The starting design was a 65-residue minibinder against the sulfur reduction protein DsrE of Secundilactobacillus folii. All structures and binding outcomes described here were predicted by computation, and none was measured.

Target sequence: MIHRKEVTKLKILFHIDDPAKWTHLQSNITNALAAQPSTAIVVVANGSGIQAYLTAEAKQFMANHQTVEFDSCRNSMKSHHITADQVAGTKIVPVGVLRIAELQSNGFAYIKL

Starting binder: MSEEEMSDDEFWAYAREKFKRIAKPKGEFSPELYKRVIAALEAEDIDAFEEAFEALIEEYNKAKQ

This is the structural model for those sequences.
Amino acid sequence: MIHRKEVTKLKILFHIDDPAKWTHLQSNITNALAAQPSTAIVVVANGSGIQAYLTAEAKQFMANHQTVEFDSCRNSMKSHHITADQVAGTKIVPVGVLRIAELQSNGFAYIKL
Amino acid sequence: MSEEEMSDDEFWAYAREKFKRIAKPKGEFSPELYKRVIAALEAEDIDAFEEAFEALIEEYNKAKQ
């Protein structure tokens, strides 16, 4: 076998722009980490998807998955009147879609549910 | 409120760079979408840019399958 195979960490970005997809997103994160615990996961929420972070369910999930980076689009927060305190624990970025482009250029696989 | 130290000029230079990297492959985007992103960049309109750039990202990723 010529191809040297060592542990190759998966890098996945999940793009969520619809808060109704949050439960499905949680399942995908859980399954990815169960399959390969070293998977690097970034979630980027923009548009109305920023509202997904506001529920008690989402906040508990994020507290239980601190190896996952949850990003908040600042422009979307302004549009939806969401404060930094309401999304505490997330990484606030200027514009979510530029964060997505950055992650893809760094080898993250793009998944939008 | 504490914000990132990115000036408006720095932000738009960054946005133009990212657009150039994604738009590099010829013929992968509709001409209308390409023009929408350029128009938003020229107007420095953040809401129009986010909408157009998101559509461009989604089209790019569909083409990769």

The binder met the target mainly through its first and third helices. From the first, Phe11, Tyr14 and Lys18 gathered around the target's Leu98, with Phe11 also covering target Pro94 and Val95. From the third, Phe49, Phe53 and Ile57 lay along a hydrophobic strip formed by target Val97, Leu98, Ile100 and Ala101.

Polar contacts flanked this strip. The binder's Asp47 and Glu50 hydrogen-bonded to target Asn75, its Glu54 to target His15 and Asn46, and its Asn61 to target Gln104. Binder Glu58 formed a salt bridge with target Lys112.

## Step 1: Ile46Tyr

Ile46, in the binder's third helix, rested against target Asn75 and Val95. With tyrosine there, the design scored below the start. Tyr46 kept both contacts and added a hydrogen bond to Asn75, but binder Asp47 and Glu50 lost theirs to that residue. The larger ring may have gained its bond at its neighbors' expense.

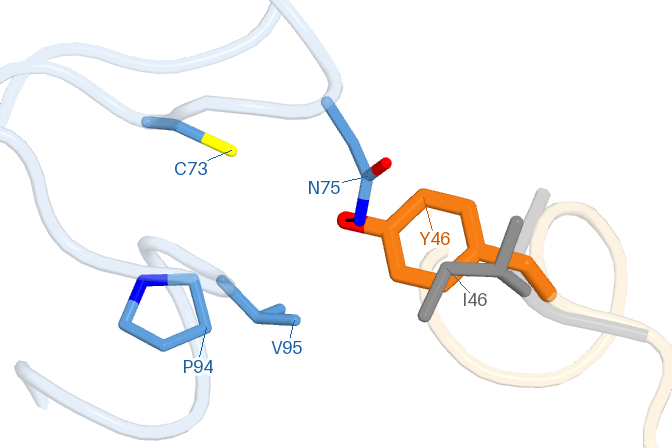
Ile46Tyr, with the old side chain in gray, the new one in orange, and target Cys73, Asn75, Pro94 and Val95 in blue. These views use one predicted model apiece and draw its polar contacts as dashes; a bond that most other predictions lack is treated as absent in the text.

## Step 2: Ile46Thr and Phe49Leu

Two side chains on the binder's third helix were made smaller: Ile46, which touched target Asn75 and Val95, and Phe49, which touched target Leu98. The pair scored far below the start, and the binder could not be placed reliably. Lost hydrophobic bulk was a plausible cause, though the two effects could not be separated.

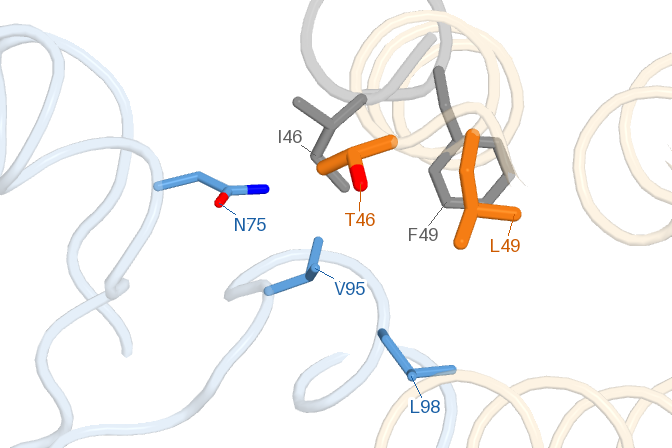
Ile46Thr and Phe49Leu beside target Asn75, Val95 and Leu98.

## Step 3: Glu54Arg

This substitution reversed the charge of binder Glu54, which hydrogen-bonded to target His15 and Asn46, touched Val97 and sat near the negatively charged Asp17. It scored far below the start, and no dependable pose emerged. Although arginine could in principle pair with Asp17, it is longer and cannot accept hydrogen bonds as glutamate does, which probably mattered more.

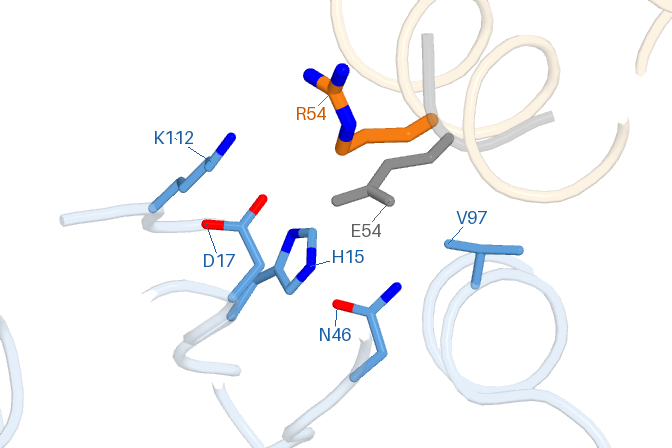
Glu54Arg among target His15, Asp17, Asn46, Val97 and Lys112.

## Step 4: Glu4Ala and Ala15Ile

Glu4, in the binder's opening loop, only grazed target Arg74 and Ile92, while Ala15, in its first helix, hardly reached target Leu98. Together the substitutions scored above the start, and both were carried forward in the best design so far.

Ala4 stayed peripheral, whereas Ile15 settled against target Val95 and Leu98. Binder Lys18 gained a salt bridge to target Glu102, and binder Tyr14 and Ile22 reached target Pro94 and Leu98, respectively. Some contacts lapsed, including the hydrogen bond from binder Glu50 to target Ser76. Better filling of the hydrophobic patch was a likely explanation, but neither substitution was tried alone.

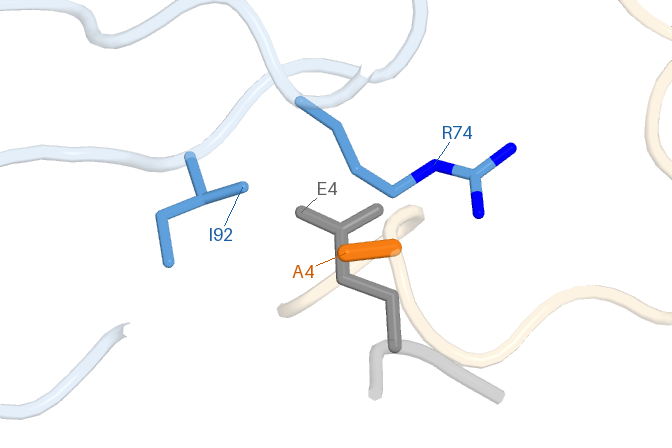
Glu4Ala near target Arg74 and Ile92, with the old binder laid onto the new pose.

## Step 5: Lys18Ala

Lys18, in the binder's first helix, lay across target Leu98 and paired with Glu102. Cut back to alanine, it scored below the best design so far. Ala18 still touched Leu98, but the salt bridge was gone, as was binder Ile22's contact with Leu98. Lysine seemed to offer both useful reach and a complementary charge.

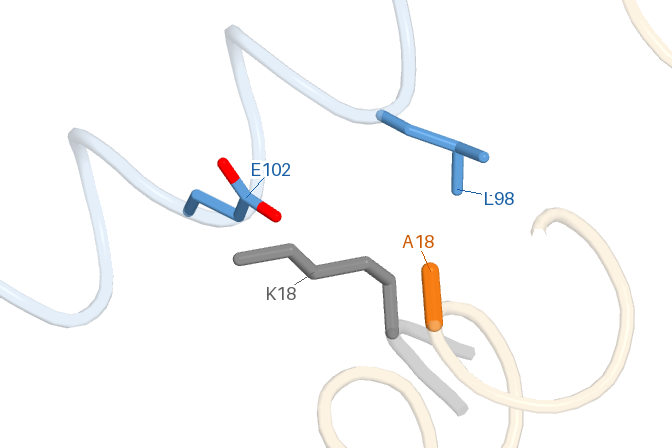
Lys18Ala opposite target Leu98 and Glu102.

## Step 6: Tyr14Ile

Isoleucine replaced binder Tyr14, a first-helix residue that leaned on target Pro94. The result scored far below the best design so far. Ile14 scarcely reached the proline, and binder Met6 lost contact with it too. Aromatic rings often sit well against proline, and a shorter, branched side chain probably could not supply the same surface.

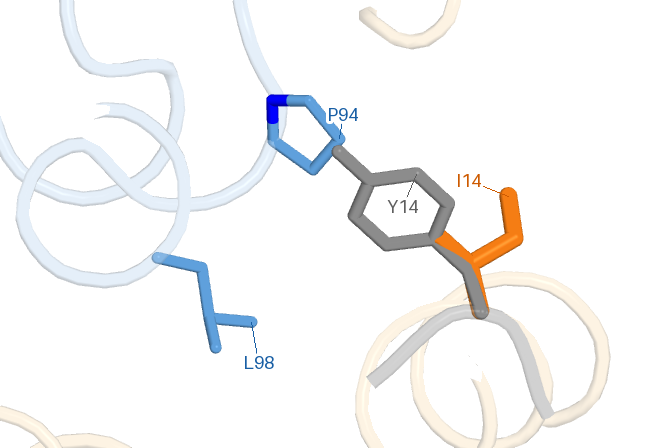
Tyr14Ile next to target Pro94 and Leu98.

## Step 7: Ile15Leu and Glu54Gln

These conservative substitutions affected binder Ile15, on target Val95 and Leu98, and binder Glu54, bonded to target His15 and Asn46. The variant scored below the best design so far. Leu15 kept the same partners, while Gln54 hydrogen-bonded to target Asp17 and Asn46 but no longer to His15. Losing that bond may have outweighed the relief of charge repulsion, although leucine's different shape could also have contributed.

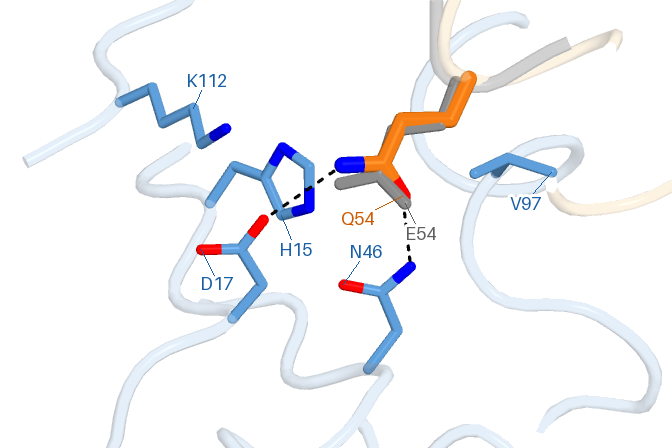
Glu54Gln with target His15, Asp17, Asn46, Val97 and Lys112.

## Step 8: Glu58Lys and Tyr60Phe

Late in the binder's third helix, Glu58 paired with target Lys112 close to Asp17, and Tyr60 brushed target Gln104. Changing both gave a design that scored far below the best so far. Lys58 formed a salt bridge with Asp17 but brought its positive charge next to Lys112, while Phe60 remained marginal. The exchange of charge partners was the likelier problem, though it was not isolated.

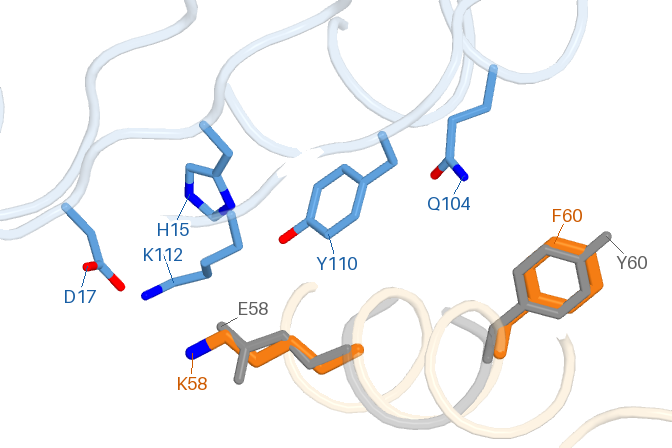
Glu58Lys and Tyr60Phe with target Asp17, Gln104, Tyr110 and Lys112.

## Step 9: Phe49Ile

Binder Phe49, which rested on target Leu98, became isoleucine. This scored far below the best design so far and left the binder's placement uncertain. Hydrophobic character alone was apparently insufficient, in keeping with step 2. The ring may have supported the interface or the binder's own fold.

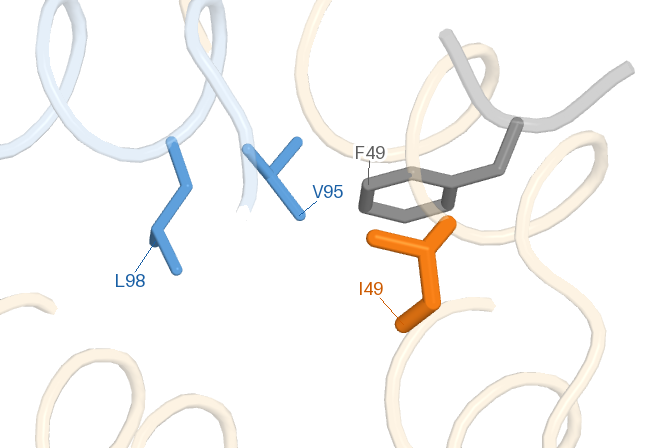
Phe49Ile beside target Val95 and Leu98.

## Step 10: Glu54His

Histidine took the place of binder Glu54, the hydrogen-bond partner of target His15 and Asn46. The design scored far below the best so far. His54 touched target His15 and Val97 but made neither hydrogen bond, and binder Ile57 came away from target Val97 and Ile100. Filling this site without matching its polar groups seemed inadequate.

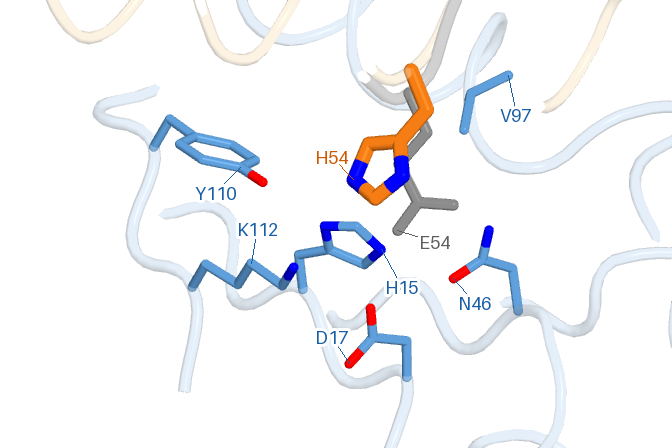
Glu54His among target His15, Asp17, Asn46 and Val97.

## Step 11: Glu50Asp

Glu50, in the binder's third helix, hydrogen-bonded to target Asn75 and lay against both it and Val95. Shortened to aspartate, it scored about level with the best design so far and was not kept. Asp50 gave up the packing but preserved the hydrogen bond, suggesting that the bond was the more useful contribution.

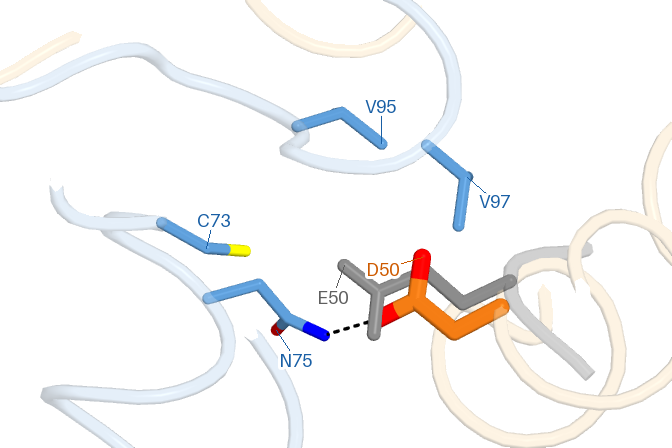
Glu50Asp near target Cys73, Asn75, Val95 and Val97.

## Step 12: Glu54Tyr

Binder Glu54, with its bonds to target His15 and Asn46, was exchanged for tyrosine. The substitution scored far below the best design so far. Tyr54 lay against target His15 and Val97 and hydrogen-bonded to Tyr110 instead, while binder Ile57 lost touch with Tyr110. A bond elsewhere apparently could not replace those made by the carboxylate.

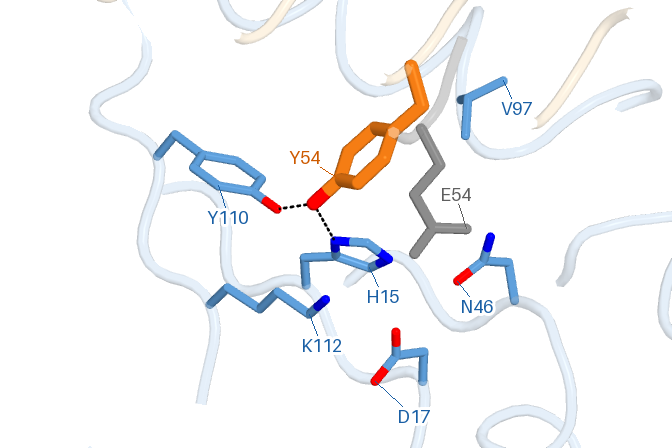
Glu54Tyr with target His15, Asn46, Val97 and Tyr110.

## Step 13: Ile15His

The binder's Ile15, seated on target Val95 and Leu98, was changed to histidine. The variant scored far below the best design so far, with no trustworthy model of the complex. A polar ring was probably a poor match for a patch made of aliphatic side chains.

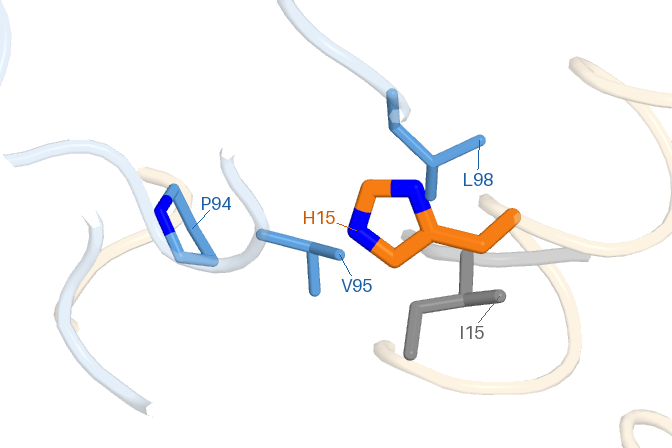
Ile15His facing target Pro94, Val95 and Leu98.

## Step 14: Phe19Met

Phe19, in the binder's first helix, made only glancing contact with target Leu98. Methionine there scored roughly even with the best design so far and was not adopted. Met19 was similarly peripheral, and binder Ile22 lost contact with target Glu102 at no evident cost. Either large hydrophobic residue seemed adequate here.

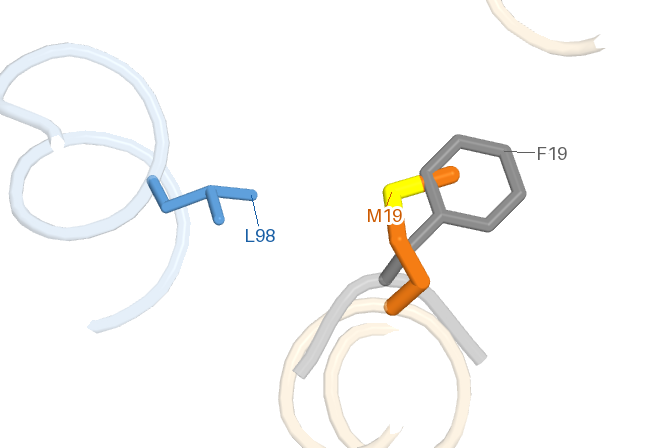
Phe19Met near target Leu98.

## Step 15: Glu3Ile

Isoleucine replaced Glu3, a binder loop residue that touched target Pro94. The design scored about the same as the best so far, so glutamate stayed. Ile3 spread over target Ile92, Val93 and Pro94 and made a backbone hydrogen bond to Arg74. These added contacts did not explain the unchanged outcome, though contacts from a potentially mobile chain end may be worth little.

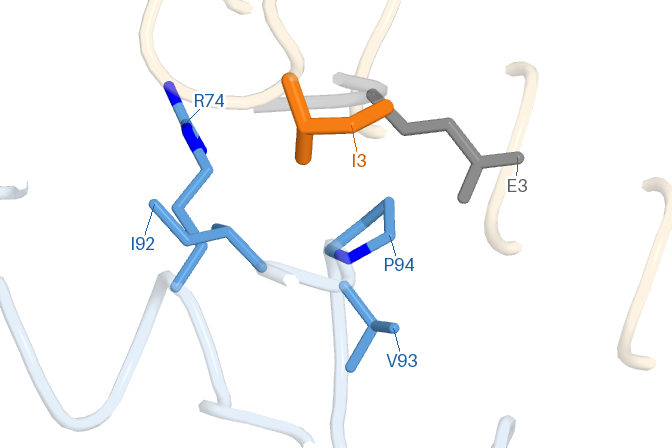
Glu3Ile alongside target Arg74, Ile92, Val93 and Pro94.

## Step 16: Phe11Leu

Phe11, in the binder's first helix, covered target Pro94 and Val95. The leucine variant scored above the best design so far and took its place. Leu11 only skimmed target Arg74, Pro94 and Val95, so the contacts did not account for the gain. One possibility was that a smaller side chain eased crowding near binder Ile15.

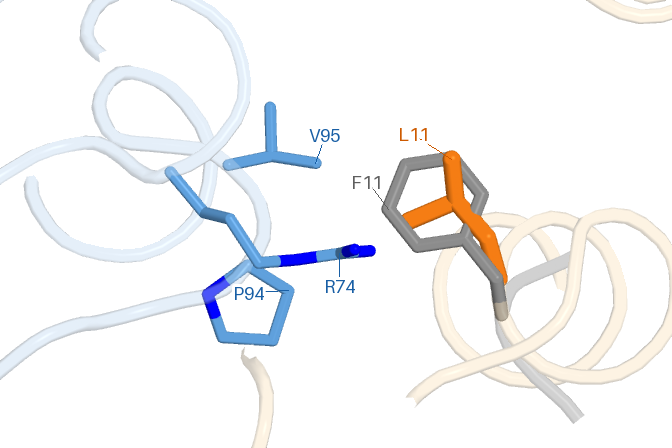
Phe11Leu beside target Arg74, Pro94 and Val95.

## Step 17: Glu50Thr and Glu58Trp

This step removed two of the binder's acids: Glu50, bonded to target Asn75, and Glu58, paired with target Lys112. It scored below the best design so far. Thr50 hardly met target Asn46 and Val97, and Trp58, despite its size, only brushed target Tyr110 and Lys112. Losing the hydrogen bond, the salt bridge or both probably caused the decline.

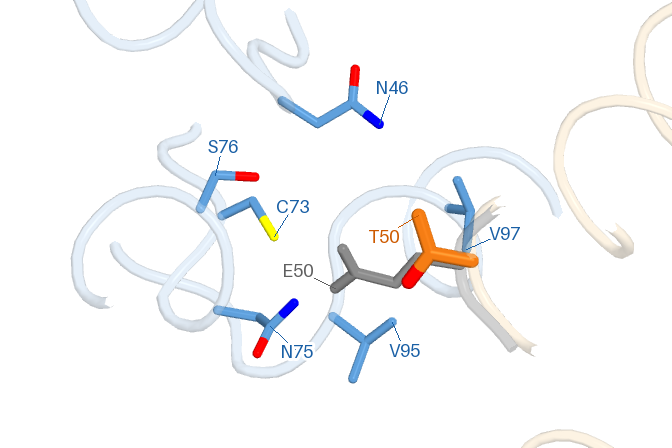
Glu50Thr among target Asn46, Asn75, Val95 and Val97.

## Step 18: Lys26Tyr

Lys26, in the binder's first helix, had no consistent contact with the target. With tyrosine there, the design scored far above the best so far, and the substitution was carried forward.

Tyr26 lay against target Ala101 and hydrogen-bonded to Gln104. Binder Tyr14 and Tyr60 also gained contacts with target Leu98 and Gln104, respectively, while binder Ile22 left target Glu102. Tyrosine likely suited this border of the hydrophobic strip because its ring could cover the small alanine while its hydroxyl reached a polar partner.

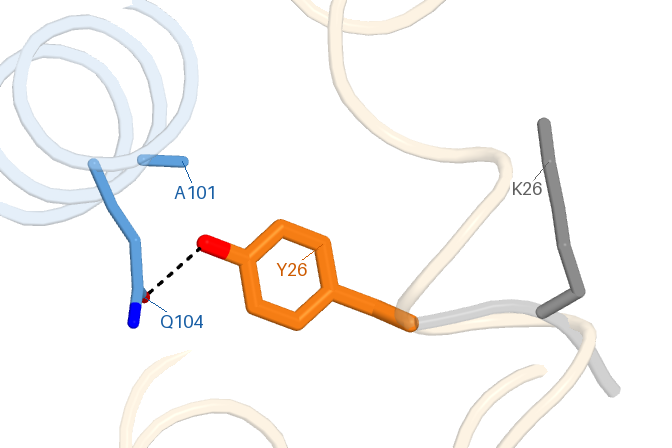
Lys26Tyr with target Ala101 and Gln104, the old binder superimposed on the new pose.

## Step 19: Ile46Tyr and Phe53Met

Binder Ile46 now touched target Asn75, and binder Phe53 spanned target Val97, Leu98 and Ala101. With both replaced, the design scored below the best so far. Tyr46 reached target Asn75 and Val95, but Met53 retained only Val97. Among other shifts, binder Glu50 moved its hydrogen bond from target Asn75 to Asn46, and binder Tyr14 and Phe19 left Leu98. Thinner central packing and a disturbance around Asn75, like that in step 1, may both have contributed.

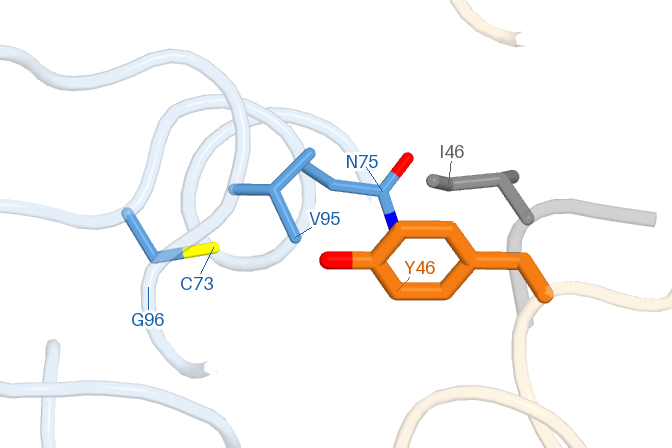
Ile46Tyr near target Cys73, Asn75, Val95 and Gly96.

## The final design and what the target favored

The best design overall came from step 18. It carried Glu4Ala, Phe11Leu, Ala15Ile and Lys26Tyr, scored far above the start and had a confidently predicted interface.

Final binder: MSEAEMSDDELWAYIREKFKRIAKPYGEFSPELYKRVIAALEAEDIDAFEEAFEALIEEYNKAKQ

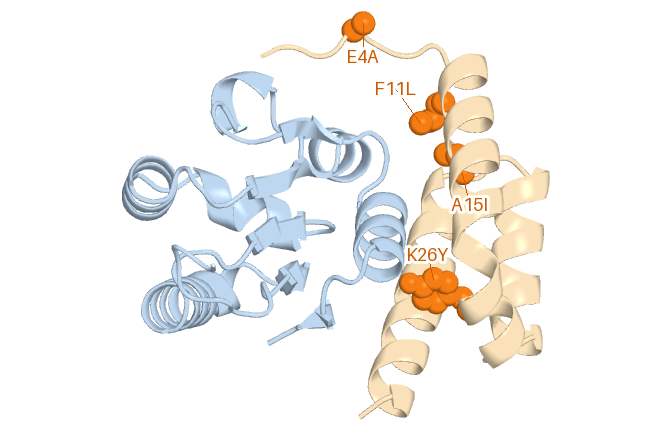
The final complex, with the target in pale blue, the binder in pale orange and the side chains that differ from the start as orange spheres.

The predictions favored broad hydrophobic cover of the target from Pro94 to Ala101. On the binder, this meant Tyr14 against target Pro94, Ile15 against target Val95 and Leu98, and Phe49, Phe53 and Ile57 along the central strip. Tyrosine at binder position 26 extended that cover and added a hydrogen bond to target Gln104, giving the clearest gain. More contact was not always better, since leucine was preferred to phenylalanine at binder position 11 and extra packing at position 3 made no clear difference.

Around this center, the predictions favored specific polar partners. Binder Glu54, bonded to target His15 and Asn46, was preferred in every comparison despite the nearby target Asp17. Binder Lys18 suited target Glu102, and either glutamate or aspartate at binder position 50 served target Asn75. Binder Glu58 opposite target Lys112 also appeared useful, although it was changed only alongside other residues.

The changes to avoid in the binder, on these predictions, were isoleucine in place of the rings at positions 14 and 49, histidine at 15, alanine at 18, tyrosine at 46, and a basic or aromatic side chain at 54.